# Mutations in a nanobody designed against SinR

The target was the HTH-type transcriptional regulator SinR.

Target sequence: MTDISAAIGKRIRTFRNAQGISLEELSFKADLNAAHLGQIERGLRNPTIETLNRIATALDISFYELIGSVEEVPQKQPETNEIKRKIDAQLSSMTLDEQKDILRIIRIFRRRFDEENKKTD

Starting nanobody, numbered sequentially along the chain: EVQLVESGGGLVQPGGSLTLSCAASGSDFSIYTYAWYRQAPGKKRELVAGIFTNGGTRYMDSVKGRFTISRDNAKNSVYLQMNSLRAEDTAVYYCAAILKVGNILLDYWGQGTLVTVSS

The two are predicted to dock like this:
């Protein structure tokens, strides 16, 4: 098992779990053998570019989203999108100065969460 | 675009049988892959069974040997025969039609039919 194969497989499983779909459902939508997809997720098999594209299509994400960094946190489906939309609507009604203040607050919170996560890993 | 209408849901005792039907209209029936999904209260929707354009089938492990999916091109209909029903099969069952166009996967959904397995 190579580090790259394990990273790709883990990322596929992360996206699949974030959408709450089973291995059987993803393999069905991607038109792949379920055992083959399972081997890919465990890093036991290197998928072809075509296979990765089928998986990305079945997950309704772009190919680049699929092969991105394994450290990226997958976003939850409809609830996360609704929250982002509400935040965007609030920002759209704000002045530039207000937007700058919001960005500063976000950066403060992110720094704290990033530091805490490093300690717990 | 295809429109899907499920029927055949109802109340049935454990160990009983039920046949769900899915009538498709509005597009060429034969080019779609069809599937039945279910959603129990408080749970996520899950694939139950699927049938490809070539007739190949897929089943979730818990329904293998009890459920059978089929398609009838002459009637533009998809069926799910459910035998040996159990309480855990209680759910709203949805018919879905799936078509791959390039790198886009289009899916269409019915409104669902309720199946209750209870003594």
């Amino acid at each position: 098992m190579t580090d790259i194969s394990a990273a790709i497989g883990k990322r596929i499983r992360t996206f699949r779990n974030a959408q709450g779909i089973s291995l059987e459902e993803l393999s069905f939508k991607a038109d792949l053998n379920a055992a083959h997809l399972g081997q890919i997720e465990r890093g036991l098999r290197n998928p072809t570019i075509e296979t990765l594209n089928r998986i990305a299509t079945a997950l309704d994400i772009s190919f680049y989203e699929l092969i991105g960094s394994v450290e990226e946190v997958p976003q939850k489906q409809p609830e996360t999108n609704e929250i982002k939309r509400k935040i965007d609507a609030q920002l759209s009604s704000m002045t530039l100065d207000e937007q700058k203040d919001i960005l500063r607050i976000i950066r403060i919170f992110r720094r704290r969460f990033d530091e805490e996560n490093k300690k717990t890993d | 675009e295809v429109q899907l209408v499920e029927s055949g849901g109802g109340l049935v005792q454990p160990g009983g049988s039920l046949t769900l039907s899915c009538a498709a209209s509005g597009s060429d029936f034969s080019i779609y892959t069809y599937a039945w999904y279910r959603q129990a209260p408080g749970k996520k929707r899950e694939l139950v069974a699927g049938i490809f354009t070539n007739g190949g089938t897929r089943y979730m492990d818990s329904v293998k040997g009890r459920f059978t999916i089929s398609r009838d091109n002459a009637k533009n209909s998809v069926y799910l025969q459910m035998n040996s029903l159990r309480a855990e099969d209680t759910a709203v069952y949805y018919c879905a039609a799936i078509l791959k166009v390039g790198n886009i996967l289009l899916d269409y959904w019915g409104q669902g039919t309720l199946v209750t397995v209870s003594s």

All structures and binding effects described here were predicted by computation, not measured.

## Trial 1: L105D

L105D, in CDR3 of the starting nanobody, was predicted to be damaging. It exchanged a hydrophobic side chain for a short, negatively charged one. Neither version could be placed reliably on the target, so no contacts were available to explain the difference. The starting design remained the incumbent, the best design so far.

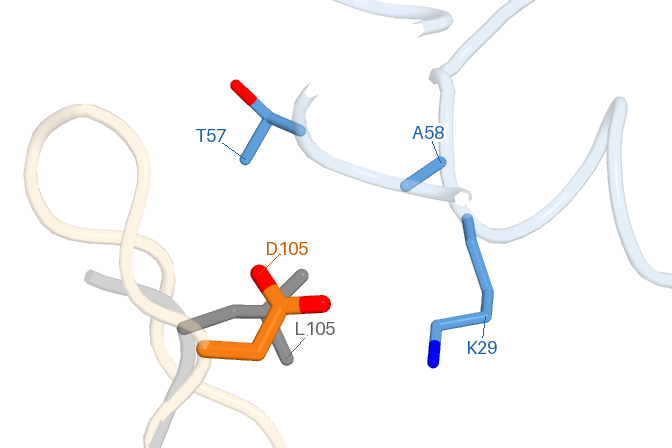
L105D with target K29, T57 and A58, showing the old side chain in gray, the new one in orange and target residues in blue. Only one of the repeated predictions is pictured each time, with dashes for its possible hydrogen bonds; the text goes by what most predictions agree on, which may be fewer bonds.

## Trial 2: I98Y

The CDR3 mutation I98Y was predicted to be advantageous. The isoleucine version had no dependable placement on SinR, whereas the variant took up a defined position, with Y98 resting against target F28 and K29. A tyrosine ring offers a broad face to both a phenyl ring and the hydrocarbon stem of a lysine, which may be why it suited this helical patch. I98Y was carried forward.

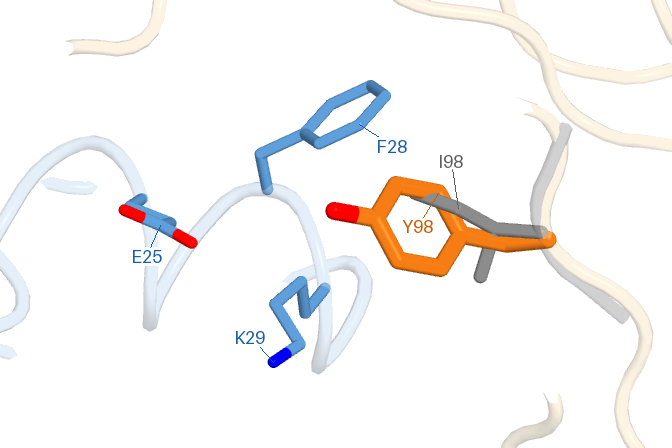
I98Y beside target E25, F28 and K29.

## Trial 3: R58L

In CDR2, the prediction for R58L was that it would be damaging. The arginine had lain against target F28, formed a salt bridge with target D31 and hydrogen-bonded to the backbone of target L32. With leucine, the binder's placement became uncertain. Leucine cannot make those polar contacts, and its shorter, branched shape may have kept it from finding enough packing to compensate.

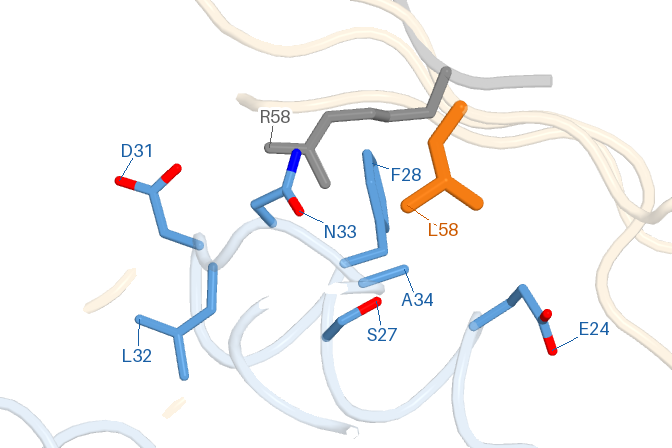
R58L with target E24, S27, F28 and the stretch from D31 to A34.

## Trial 4: F52K

F52K, also in CDR2, was predicted to be tolerated, with little overall change. Like the phenylalanine, the lysine sat against target F28 and D31, and it added a salt bridge to the latter. The binder shifted, gaining a hydrogen bond from its R58 to target S27 and losing the contact between its A35 and target F28. These gains and losses may have cancelled, and the incumbent kept F52.

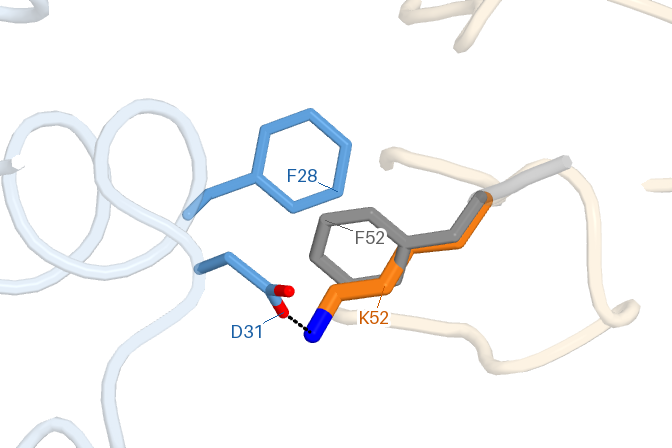
F52K next to target F28 and D31.

## Trial 5: Y34F

Removing a hydroxyl from CDR1 through Y34F was predicted to be tolerated and essentially neutral. Both rings only grazed target F28, which suggested that the hydroxyl had contributed little to the interface. The mutation was not retained.

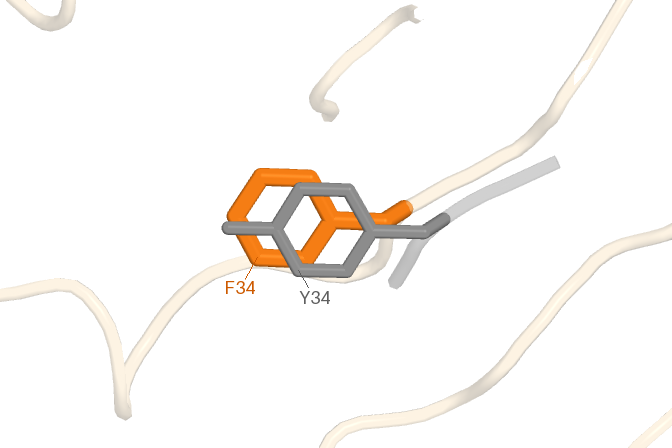
Y34F, with no target residue near enough to be drawn.

## Trial 6: G50E

The CDR2 mutation G50E was predicted to be severely damaging. Glycine had made marginal contact with target F28, and the glutamate variant could not be positioned with confidence. The absence of a side chain here probably left room for the target's ring. Glutamate would both crowd that space and bring a charge into nonpolar surroundings.

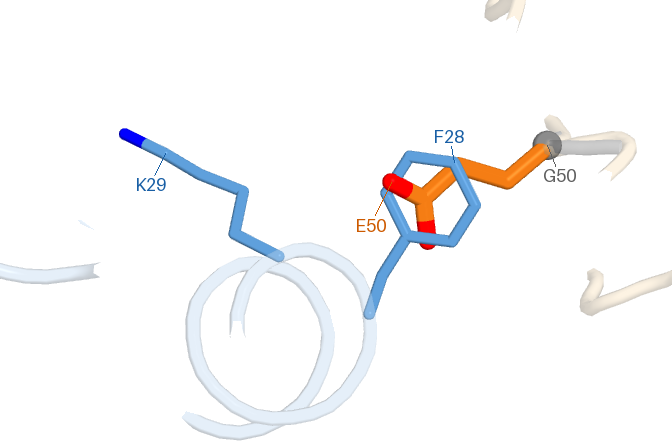
G50E with target F28 and K29.

## Trial 7: N103Y

N103Y in CDR3 left the design about level with the incumbent, and so was predicted to be tolerated. The asparagine had hydrogen-bonded to target N53, while the tyrosine merely brushed target N53 and T57. That hydrogen bond therefore seemed dispensable, or else the ring's light contacts made up for it. The incumbent kept N103.

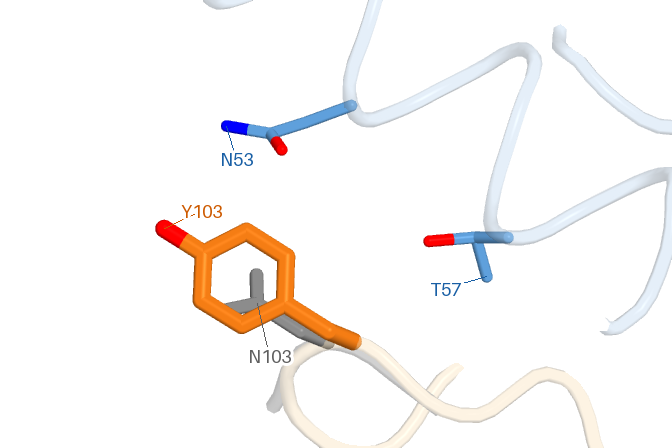
N103Y near target N53 and T57.

## Trial 8: A35F

Enlarging a CDR1 side chain with A35F was predicted to be strongly damaging. The alanine's methyl group had fitted against target F28, but with phenylalanine no reliable arrangement of the complex emerged. Two aromatic rings can pair well only when there is room for both. Here the new ring probably occupied space that the target's ring needed.

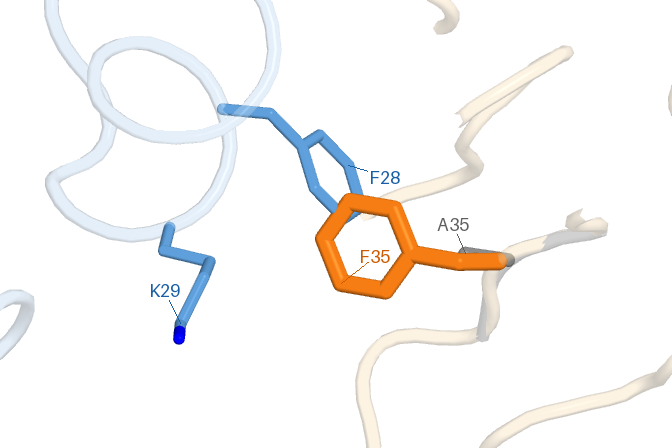
A35F alongside target F28 and K29.

## Trial 9: I104L

The conservative CDR3 mutation I104L was predicted to be tolerated, bringing no clear gain or loss. The binder's position shifted, but leucine, like isoleucine, only skimmed target T57. With so little contact, the branching of the side chain apparently mattered little, and I104 stayed.

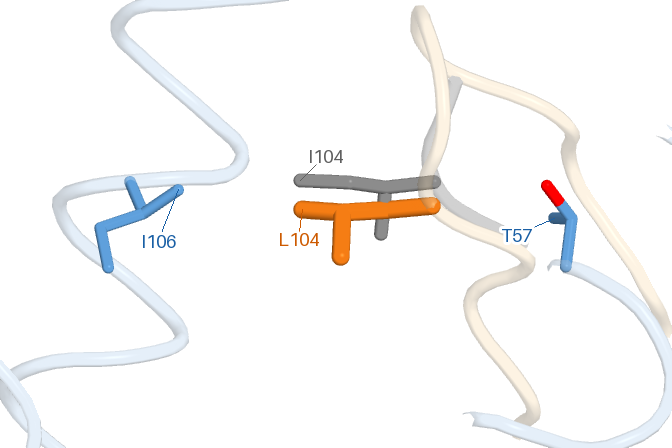
I104L with target T57 and I106.

## Trial 10: Y34K

Y34K in CDR1 was predicted to be damaging. Old and new side chains alike made only glancing contact with target F28. The binder shifted and its R58 gained a hydrogen bond to target S27, so the contacts did not explain the decline. One possibility was that the tyrosine ring supported the nanobody's own structure in a way that a flexible, charged lysine could not.

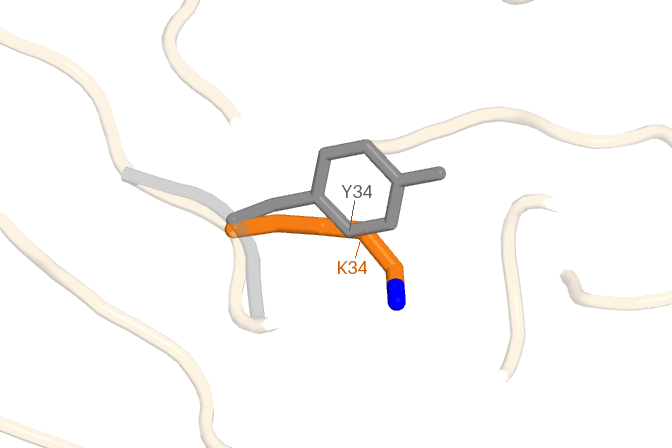
Y34K, with no target residue within drawing range.

## Trial 11: T33R

One position earlier in CDR1, T33R was predicted to be advantageous. Threonine had simply leaned on target F28. Arginine preserved that contact and added hydrogen bonds to the backbone of target F28 and K29. Its length probably let it reach carbonyl oxygens near the end of the helix, which are good partners for a guanidinium group.

Elsewhere, binder R58 gained a hydrogen bond to target S27, and binder L47 lost its contact with target F28. The new incumbent carried T33R+I98Y.

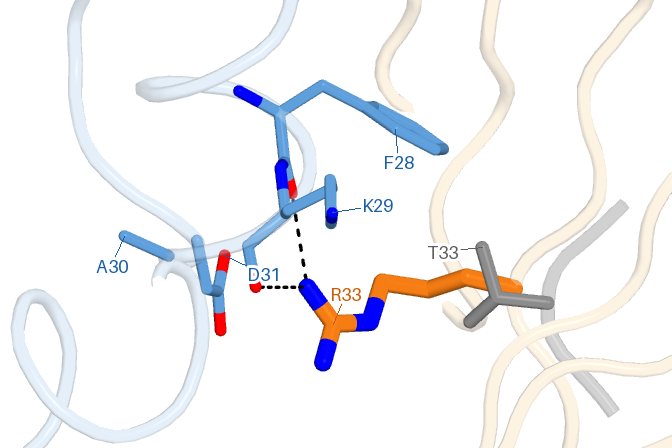
T33R with target F28, K29, A30 and D31.

## Trial 12: G50V

For G50V in CDR2, the predicted effect was severely damaging. Glycine had been just within reach of target F28, and valine left the binder without a trustworthy placement. Since both a nonpolar valine and a charged glutamate fared so poorly here, bulk was a likelier common cause than charge.

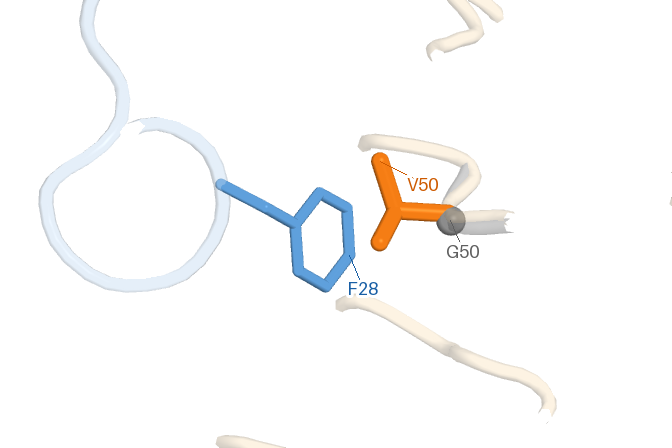
G50V beside target F28.

## Trial 13: N103R

Introducing a positive charge into CDR3 with N103R was predicted to be damaging. The hydrogen bond to target N53 disappeared, leaving only a faint contact with target T57. That loss was an incomplete explanation, because tyrosine had given up the same bond without penalty in an earlier incumbent. Arginine's charge or flexibility may have added a cost that no new interaction repaid.

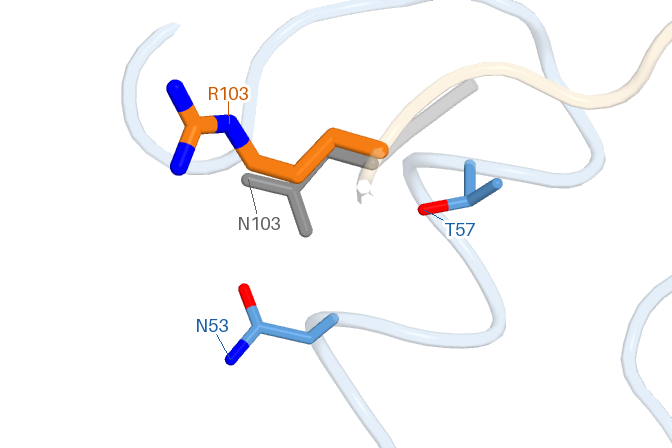
N103R with target N53 and T57.

## Trial 14: R58M

R58M in CDR2 was predicted to be advantageous. In this incumbent, the arginine had contacted target F28 and hydrogen-bonded to target S27 and the backbone of target L32. Methionine gave up those bonds and settled against target E24 and F28. Binder R33 now met target D31 and formed a salt bridge with it, binder M60 gained contact with target E24, and binder D61 no longer sat close to the like charge of that glutamate.

The benefit may thus have come from this wider rearrangement as well as from the methionine's own packing. An unbranched, flexible chain perhaps fitted where leucine had not, although leucine had been tried before R33 was present to pair with target D31. R58M joined the incumbent.

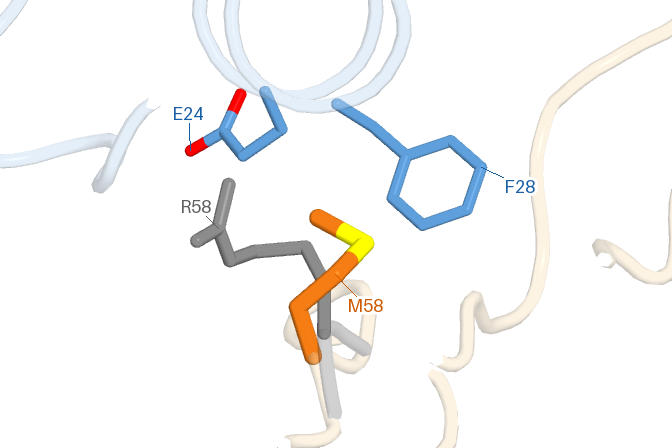
R58M with target E24 and F28.

## Trial 15: Y34W

A larger ring in CDR1, introduced by Y34W, was predicted to be damaging. Tryptophan had as little contact with target F28 as tyrosine did, but the binder shifted. Its M60 came away from target E24, and its K100 lost a hydrogen bond to target N53. The extra bulk probably acted indirectly, by altering how the nanobody presented its binding surface.

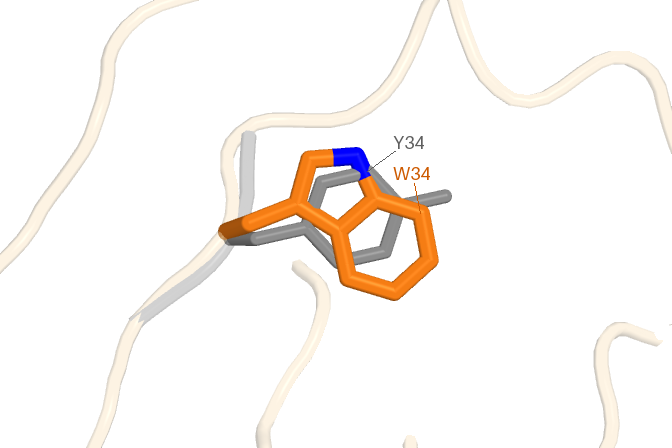
Y34W, with no target residue close enough to appear.

## Trial 16: F52P

The CDR2 mutation F52P was predicted to be damaging. Phenylalanine had pressed against target F28 and D31, whereas proline scarcely reached either. Binder R33 lost its salt bridge to target D31, binder M60 its contact with target E24, and binder K100 its hydrogen bond to target N53. Binder D61 also moved back near the negative charge of target E24. Since lysine had been tolerated here, proline's short reach or constrained backbone seemed more to blame than the loss of aromaticity.

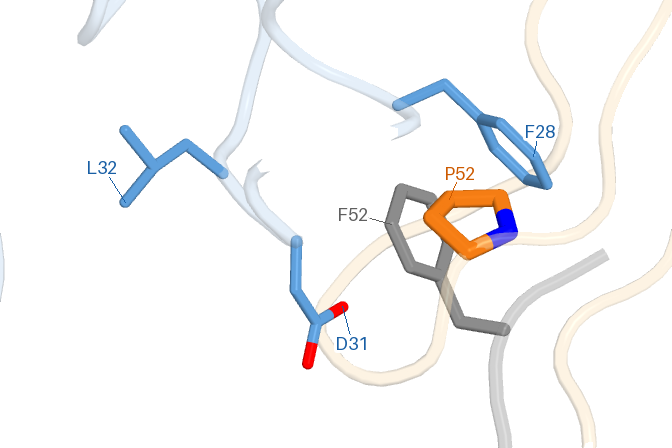
F52P with target F28, D31 and L32.

## The final design: T33R+R58M+I98Y

The best design overall carried T33R+R58M+I98Y. It was predicted to be far better than the starting nanobody, and its interface was modelled with moderate confidence.

Final sequence: EVQLVESGGGLVQPGGSLTLSCAASGSDFSIYRYAWYRQAPGKKRELVAGIFTNGGTMYMDSVKGRFTISRDNAKNSVYLQMNSLRAEDTAVYYCAAYLKVGNILLDYWGQGTLVTVSS

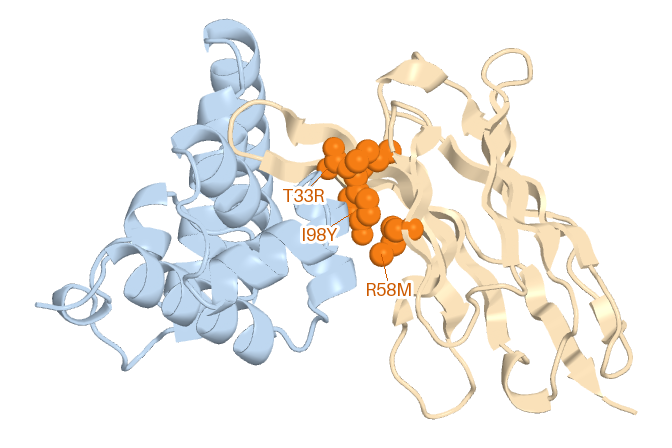
The whole final complex, with the target in pale blue, the binder in pale orange and the side chains of T33R+R58M+I98Y as orange spheres.

## What the predictions favored against SinR

The predictions favored a binder that surrounded target F28 while leaving it room. Binder R33, A35, F52, M58 and Y98 all contacted that residue. The preferred side chains were an aromatic ring at binder position 98, a long, positive hydrogen-bond donor at 33 to reach the target's backbone and D31, and, alongside that arginine, a flexible nonpolar chain at 58. Position 52 accepted either phenylalanine or lysine, both long enough to lie against target F28 and D31.

Around this core, binder Y37 and L47 met target E25, binder K44 hydrogen-bonded to the backbone of target G20, and binder M60 lay against target E24. Binder K100 and N103 hydrogen-bonded to target N53, and binder L105 rested on target K29 and T57. Of these outer positions, only 103 and 105 were varied. The former accepted tyrosine but not arginine, and the latter favored leucine over aspartate in the starting design.

The changes most strongly disfavored were those that added bulk at binder G50 or A35, next to target F28. The predictions also argued against proline at binder position 52, leucine at 58 in the one setting tried, and lysine or tryptophan at 34, where a single aromatic ring served best.